Client: A phenylalanine, the second of two in a row, sits in a helix at the site my antibody Fv faces on Killer protein, from Betaproteobacteria.

The target sequence is: MVKTFRHKGLQKFFESGSLAGVQPHHAARLRMQLAALDTAQEIEDMSIPGFRLHPLKGREKGRWSIWVNGSWRLTFEFRDGDAYVLDYEDYH

The starting Fv is: VH: QVQLVQSGAEVKKPGSSVKVSCKAFGGSISSFSISWVRQAPGQGLEWMGRIISSLDTINYAQKFQGRVTLIADKSTNTAYMELSSLRSEDTAVYYCAGFNNFLVDGPGSIWGQGTMVTVSS VL: DIQMTQSPSSLSASVGDRVTITCRASQGIDDDLAWYQQKPEKAPKSLIYAASILASGVPSRFSGSGSGTDFTLTISSLQPEDFATYYCQQNDSTPSTFGGGTKVEIK

Predicted starting complex, target first:
Amino acid sequence: MVKTFRHKGLQKFFESGSLAGVQPHHAARLRMQLAALDTAQEIEDMSIPGFRLHPLKGREKGRWSIWVNGSWRLTFEFRDGDAYVLDYEDYH
Amino acid sequence: QVQLVQSGAEVKKPGSSVKVSCKAFGGSISSFSISWVRQAPGQGLEWMGRIISSLDTINYAQKFQGRVTLIADKSTNTAYMELSSLRSEDTAVYYCAGFNNFLVDGPGSIWGQGTMVTVSS
Amino acid sequence: DIQMTQSPSSLSASVGDRVTITCRASQGIDDDLAWYQQKPEKAPKSLIYAASILASGVPSRFSGSGSGTDFTLTISSLQPEDFATYYCQQNDSTPSTFGGGTKVEIK
Repeated sequence: MVKTFRHKGLQKFFESGSLAGVQPHHAARLRMQLAALDTAQEIEDMSIPGFRLHPLKGREKGRWSIWVNGSWRLTFEFRDGDAYVLDYEDYH
Repeated sequence: QVQLVQSGAEVKKPGSSVKVSCKAFGGSISSFSISWVRQAPGQGLEWMGRIISSLDTINYAQKFQGRVTLIADKSTNTAYMELSSLRSEDTAVYYCAGFNNFLVDGPGSIWGQGTMVTVSS
Repeated sequence: DIQMTQSPSSLSASVGDRVTITCRASQGIDDDLAWYQQKPEKAPKSLIYAASILASGVPSRFSGSGSGTDFTLTISSLQPEDFATYYCQQNDSTPSTFGGGTKVEIK
């Protein structure tokens, strides 16, 4: 289950479908990725082709990253079937 | 397809409480933002509150603060709206409406069929 | 609270007409506006979310536009089944609020 957000625009997108805080051309992919996160029971369920799932290091240790498009990533913590502290980031 | 099915019509006395249920079929209630909306006879739609159980978020319209309680029960796949201290102006059809951004056919709202609550002596 | 002012309150139109309904928010709500259709003694039905995205199963003659404070629902060629009351709703701020409704009637 998706539980908490760091990114407010992504949270609005989750709650009401508003595109104001996300890149509009990412909408379909973000829906697919958020749906997968909401149903995942183990982190390995997110090892979907094209998502490029990997753990983050350093100050982001304990978080995971999946690739949205270009330099954009969806990042999160995952434990006990739930996703926390979701962020939507441009990694130029 | 996901459906929301509400409990049947109720006739209540002033000062009592009513608890309307909204059961999800074909999907989990936890996947939805559940809003409660009422409509008095011949009137428009009035938002009462919203519960997002996955986010542990509940918001009430100030008009109903202290009288309305929203509950989502994952084990029975049912949302509830309880309204206390009923008065005649609470006579209305009460709807639950679920929004989900992740439906197979794209984002959408699913509405229950409505529950008539009549408050009379 | 954000007031939603919907215009007109009612209109009469013929089958085939282009119908335009407006909704104005008392403050900016980005694109966080939905449109609903309601027929007598029925639950509302979703038409549009995020100002312009058609809900599943809604005919393409319905379209929505706008952002910020001014929003429009358009029916490009009115059909017999489109005679109903239409509501806008903002979801940008709590409490969420509805417009007063627009009743579309047969001329």

What surrounds that residue?

Consultant: It is Phe14, in a helical stretch flanked by loops, with Arg31, Leu34, Ala35 and Asp38 forming another helical part of the site. Target residues carry no prefix, while H: and L: mark the antibody's heavy and light chains, each numbered sequentially. Every structure and outcome here is a computer prediction, with no lab measurement behind it. Each mutant is compared with the parent, the best design so far.

Client: What does L:p.Asp32Gly + L:p.Ile53Asn do?

Consultant: It ranks higher and becomes the parent. In CDR-L1, L:Asp32 hydrogen-bonds to Ser16 and rests against Ser18, and glycine gives up both. Position 53 in CDR-L2 only grazes the target with either residue. Meanwhile, L:Asp31 gains a hydrogen bond to the Ala20 backbone. Removing a neighbouring negative charge may help it settle, but the edits come together, so neither can take the credit.

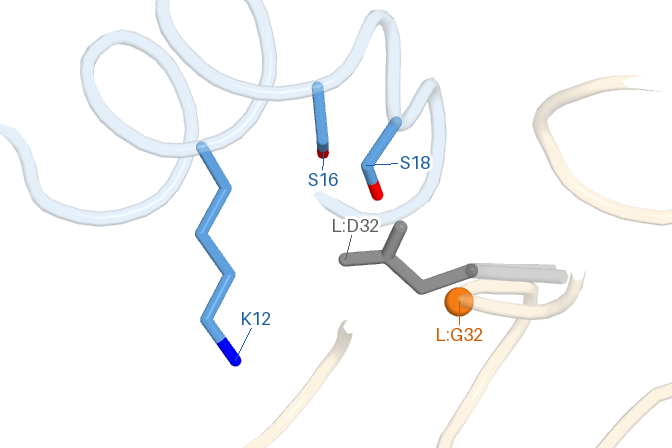
L:p.Asp32Gly beside Lys12, Ser16 and Ser18, with the old side chain in gray, the new in orange and target residues in blue. Only one of the repeated predictions is pictured each time, with dashes for its possible hydrogen bonds; the text counts only contacts that most of the models share.

Client: And H:p.Ser54Leu, in CDR-H2?

Consultant: That mutant ranks far lower. The serine lightly brushes Met1, Val2, Lys3 and Phe14, whereas leucine yields no reliable model of the complex. I infer that there is little room beside the target's N-terminus.

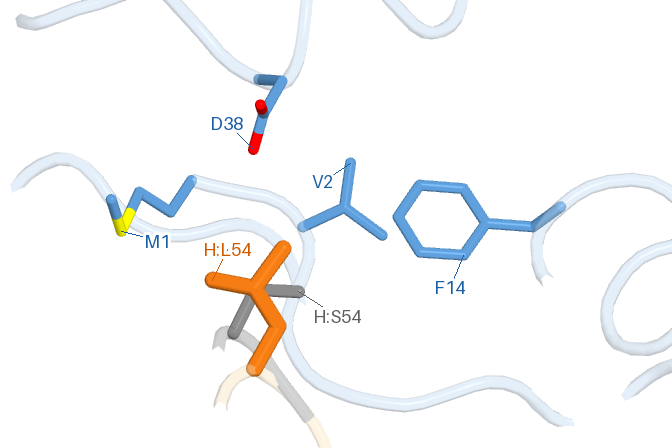
H:p.Ser54Leu with Met1, Val2, Phe14 and Asp38.

Client: How about H:p.Phe102Leu + L:p.Asp30Val?

Consultant: It ranks level with the parent, so neither edit is kept. At position 102 in CDR-H3, leucine covers Phe14, Arg31, Leu34 and Ala35 as phenylalanine does. In CDR-L1, valine lies against Ala20 like the aspartate, and H:Asn101 adds contact with Gly17. The edits could each be neutral, or they could cancel.

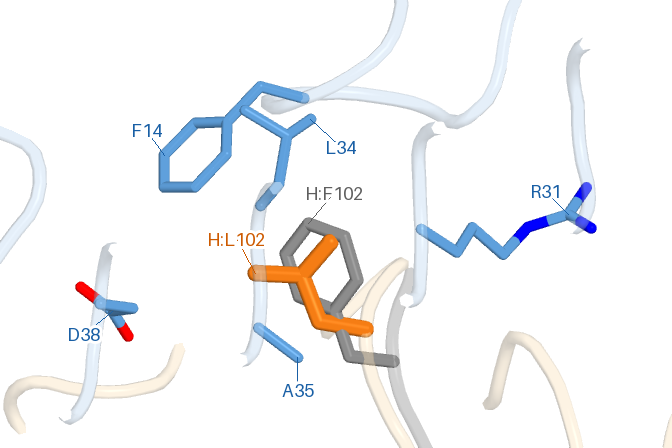
H:p.Phe102Leu with Phe14, Arg31, Leu34, Ala35 and Asp38.

Client: What about the framework edit L:p.Tyr49Phe?

Consultant: The ranking barely moves, and the parent stays. Tyrosine skims Ser16, Gly17 and Arg31. Phenylalanine sits more firmly against Gly17, while L:Asp31 loses its bond to Ala20. The hydroxyl seems dispensable.

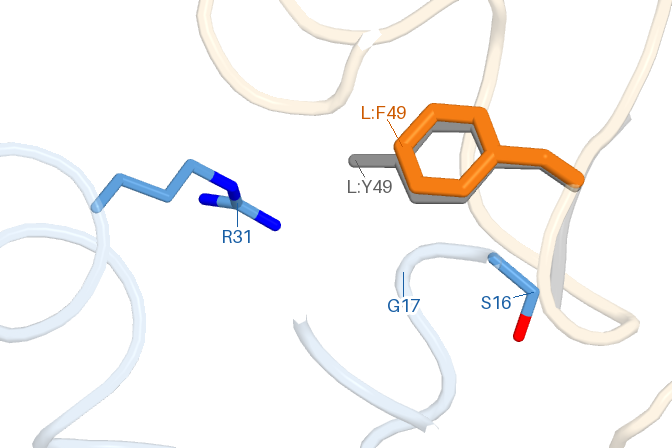
L:p.Tyr49Phe with Ser16, Gly17 and Arg31.

Client: What happens with H:p.Ser54Tyr?

Consultant: It underperforms in silico by a wide margin. The serine's light contacts around the N-terminus again give way to an uncertain placement of the antibody. Tyrosine retains a hydroxyl yet fares like leucine, which points to bulk as the problem.

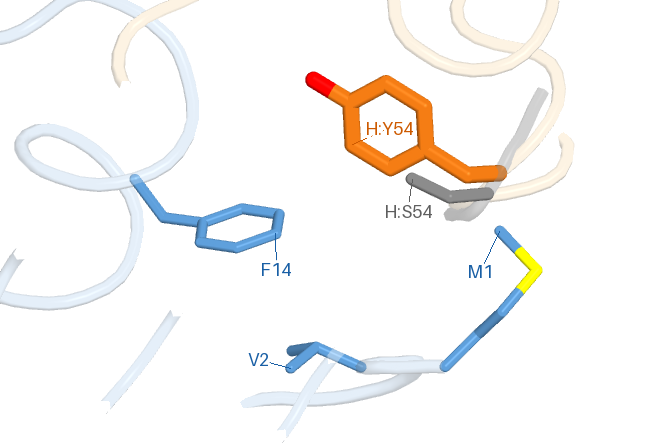
H:p.Ser54Tyr with Met1, Val2 and Phe14.

Client: And H:p.Phe102Leu by itself?

Consultant: This one outperforms the parent in silico and replaces it. Leucine holds on to Phe14, Leu34 and Ala35 but lets go of Arg31, which now hydrogen-bonds to the backbone of H:Asn101. Contact between H:Phe99 and Gly17 disappears, as does the bond from L:Asp31 to Ala20. A smaller hydrophobic side chain may let the loop seat better on this largely nonpolar patch. The result also suggests that L:p.Asp30Val offsets the benefit when the two are paired.

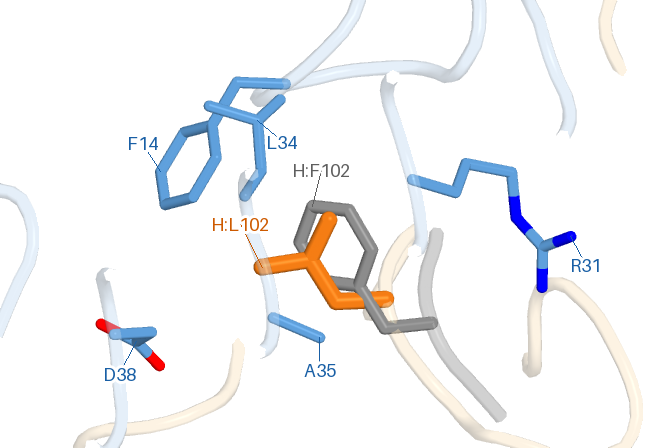
H:p.Phe102Leu, as a single edit, with Phe14, Arg31, Leu34, Ala35 and Asp38.

Client: Where does L:p.Pro95Val land?

Consultant: About even with the parent, and it is not carried forward. Neither residue at this CDR-L3 position makes lasting contact with the target. The bond from L:Asp31 to Ala20 returns without lifting the rank, so it probably matters little.

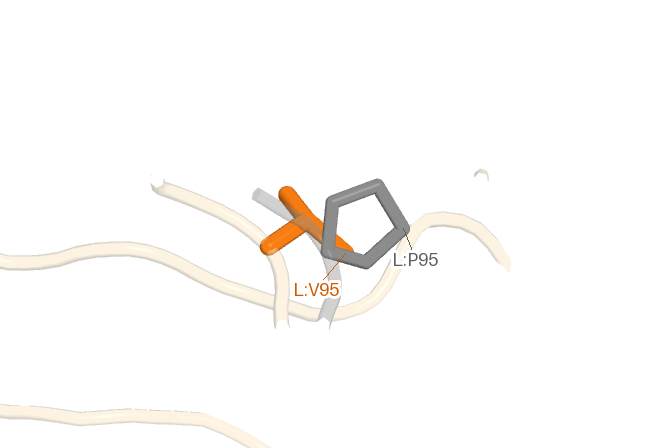
L:p.Pro95Val, with no target residue close enough to draw.

Client: What is the effect of L:p.Asp31Ser?

Consultant: The mutant ranks much lower. This CDR-L1 aspartate lies against Ser18 and hydrogen-bonds to both it and the Leu19 backbone, while serine merely grazes Leu19. A carboxylate is good at accepting bonds from hydroxyls and backbone amides, and the shorter, neutral serine apparently cannot grip this loop the same way.

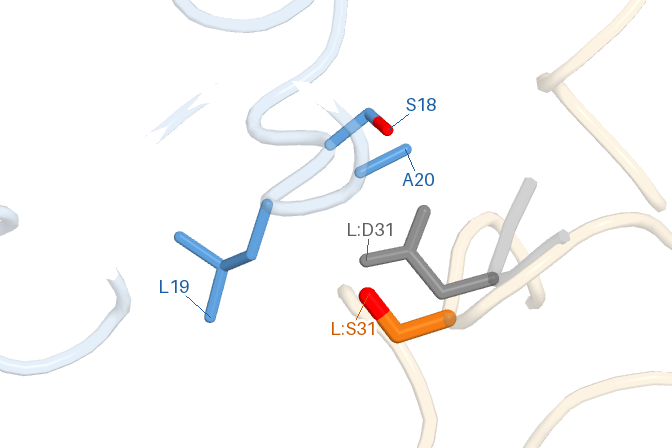
L:p.Asp31Ser with Ser18, Leu19 and Ala20.

Client: How does H:p.Ser54Gly + H:p.Leu55Ile fare?

Consultant: It ranks lower. In CDR-H2, H:Leu55 nestles among Lys3, Phe5, Phe14 and Glu15, but isoleucine retains only Lys3. The glycine forms a backbone hydrogen bond to Lys3, H:Arg50 gains a salt bridge with Glu15, and H:Phe99 regains Gly17, while H:Asn101 stops leaning on Arg31. Isoleucine branches nearer the backbone and may not reach the aromatic rings, though the two edits' effects cannot be separated.

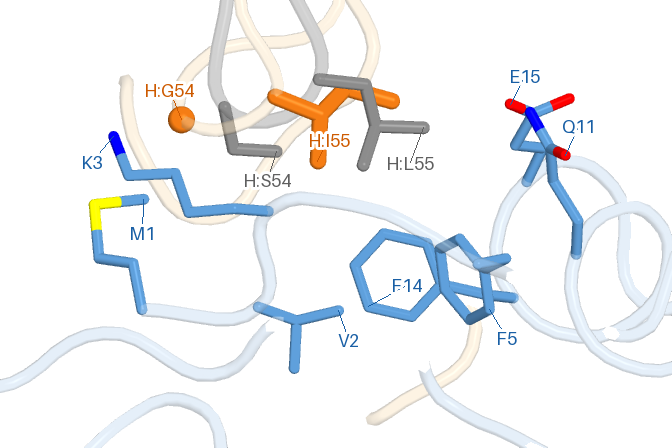
H:p.Ser54Gly + H:p.Leu55Ile with nearby residues including Lys3, Phe5, Phe14 and Glu15.

Client: What about H:p.Gly106Gln, in CDR-H3?

Consultant: It ranks higher, making it the new parent. Glycine just brushes Arg31, and glutamine has no stable contact at all, so its own contacts do not explain the gain. Elsewhere, H:Val104 takes over from H:Pro107 against Arg31, and H:Arg50 forms the salt bridge with Glu15. Replacing a flexible glycine may favor a different loop shape.

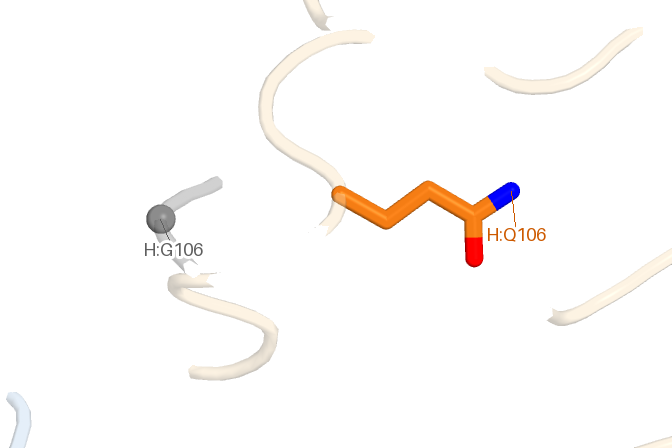
H:p.Gly106Gln, with the old binder laid onto the new pose and no target residue close enough to draw.

Client: And H:p.Phe99Leu?

Consultant: That underperforms in silico. The CDR-H3 phenylalanine spans Glu15 and Ser16, whereas leucine reaches only Ser16. H:Asn101 picks up contact with Ser16, but H:Leu102 loses the contact it has with Asp38 in this parent. The broad ring seems better suited to covering the end of this helix.

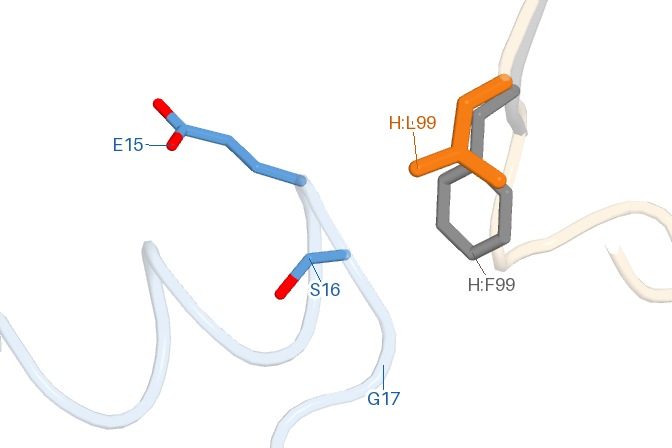
H:p.Phe99Leu with Glu15, Ser16 and Gly17.

Client: What comes of H:p.Asn101Trp?

Consultant: It ranks far below the parent. In CDR-H3, the asparagine bonds to the Phe13 backbone, touches Gly17 and bonds to Arg31 through its own backbone. Tryptophan keeps these, adds a bond to the Phe14 backbone, and presses on Phe13, Ser16 and Arg31. However, H:Leu102 loses Ala35 and Asp38, and H:Val104 loses Arg31. The large ring probably gains its contacts by prying the rest of the loop away.

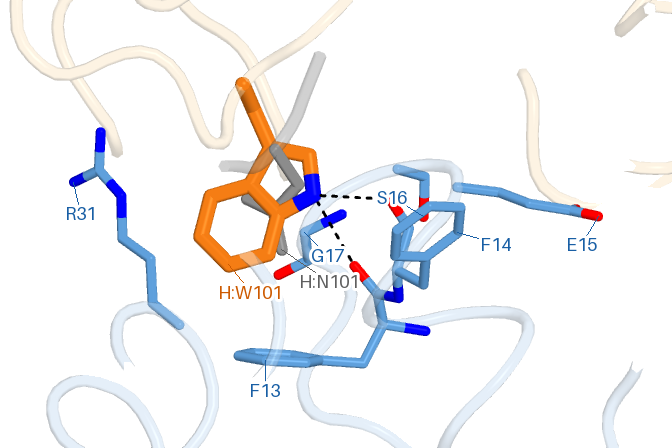
H:p.Asn101Trp with Phe13, Phe14, Glu15, Ser16, Gly17 and Arg31.

Client: How does H:p.Leu55Gln compare?

Consultant: The parent outperforms it in silico. Like isoleucine, glutamine keeps Lys3 but loses Phe5, Phe14 and Glu15, and a new backbone bond from H:Ser54 to Lys3 does not compensate. Taken together, the variants suggest that this spot needs leucine's shape as well as its nonpolar character.

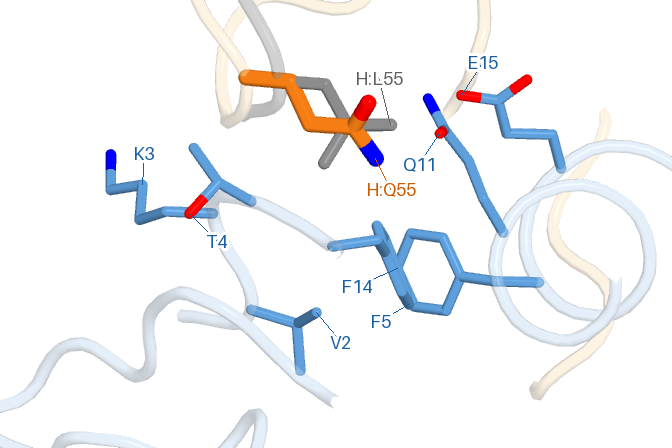
H:p.Leu55Gln with nearby residues including Lys3, Phe5, Phe14 and Glu15.

Client: What does H:p.Leu102Trp give?

Consultant: A lower rank. Tryptophan meets the same residues as leucine does in this parent: Phe14, Arg31, Leu34, Ala35 and Asp38. H:Ser54 gains a bond to the Val2 backbone, but H:Val104 comes off Arg31. Since leucine also outranks phenylalanine here, aromatic bulk seems to hinder the fit.

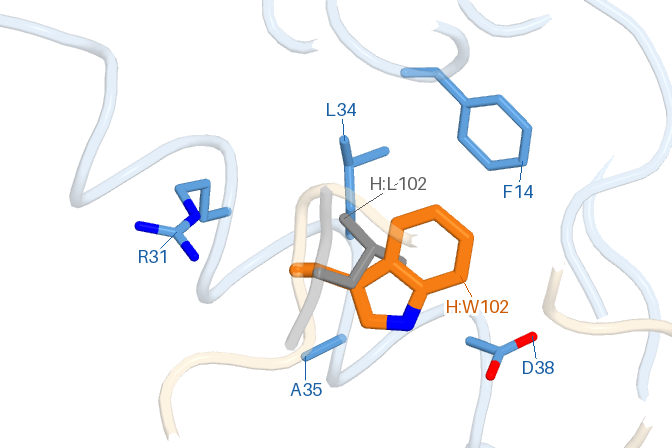
H:p.Leu102Trp with Phe14, Arg31, Leu34, Ala35 and Asp38.

Client: And H:p.Asn101Ser + H:p.Leu102Phe?

Consultant: This mutant ranks far lower. Serine keeps the bonds to Phe13 and Arg31, and trades contact with Gly17 for packing and a hydrogen bond at Phe14. Phenylalanine touches the same residues as leucine, and H:Ser54 again bonds to Val2. These contacts hardly account for so large a drop. Phenylalanine trails leucine in an earlier parent, and serine may fill the space less well than asparagine, but their shares here are unknown.

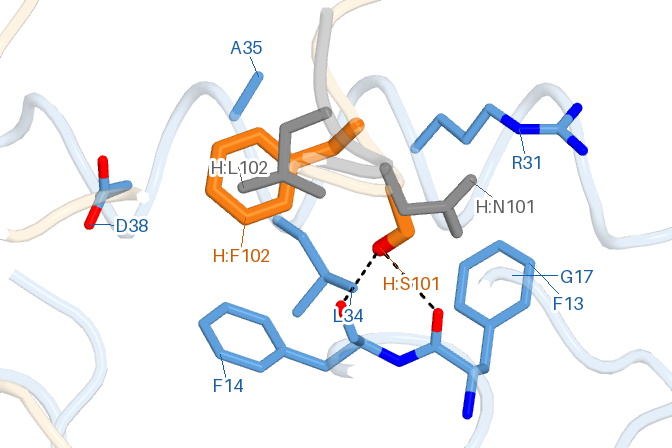
H:p.Asn101Ser + H:p.Leu102Phe with Phe13, Phe14, Gly17, Arg31, Leu34, Ala35 and Asp38.

Client: Which design comes out best overall?

Consultant: The one carrying L:p.Asp32Gly + L:p.Ile53Asn + H:p.Phe102Leu + H:p.Gly106Gln. It ranks far higher than the start and its interface is predicted with confidence, though whether it really binds is unknown.

Its sequence is: VH: QVQLVQSGAEVKKPGSSVKVSCKAFGGSISSFSISWVRQAPGQGLEWMGRIISSLDTINYAQKFQGRVTLIADKSTNTAYMELSSLRSEDTAVYYCAGFNNLLVDQPGSIWGQGTMVTVSS VL: DIQMTQSPSSLSASVGDRVTITCRASQGIDDGLAWYQQKPEKAPKSLIYAASNLASGVPSRFSGSGSGTDFTLTISSLQPEDFATYYCQQNDSTPSTFGGGTKVEIK

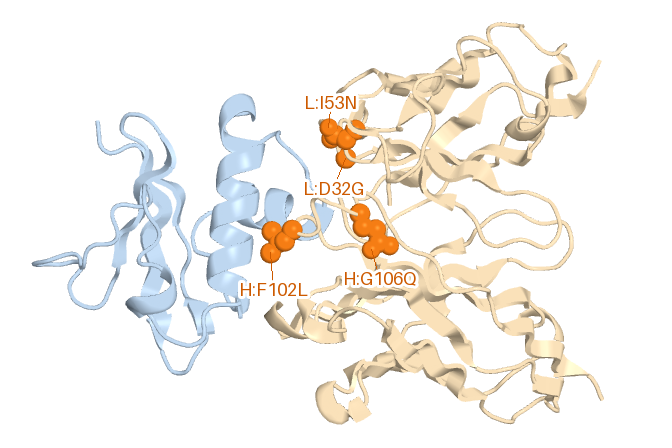
The whole final complex, with the target in pale blue, the binder in pale orange and side chains that differ from the start as orange spheres.

Client: So what does this target want from a binder?

Consultant: The predictions favor two leucines around Phe14, with H:Leu55 toward Phe5 and H:Leu102 toward Leu34 and Ala35. They favor an aromatic ring at H:99 over Glu15 and Ser16, a compact amide at H:101 bonding to the Phe13 backbone, and a carboxylate at L:31 for Ser18 and Leu19. Glutamine is preferred to glycine at H:106, apparently indirectly. Salt bridges from H:Arg50 to Glu15 and L:Asp92 to Lys12, and a hydrogen bond from H:Ser31 to Asp38, also appear in the final model, though no edit tests them.

The predictions disfavor bulk at H:54, tryptophan at H:101, aromatic rings at H:102, glutamine at H:55, leucine at H:99 and serine at L:31. On this target, a side chain that touches more residues can still rank lower, particularly when its neighbours lose their hold.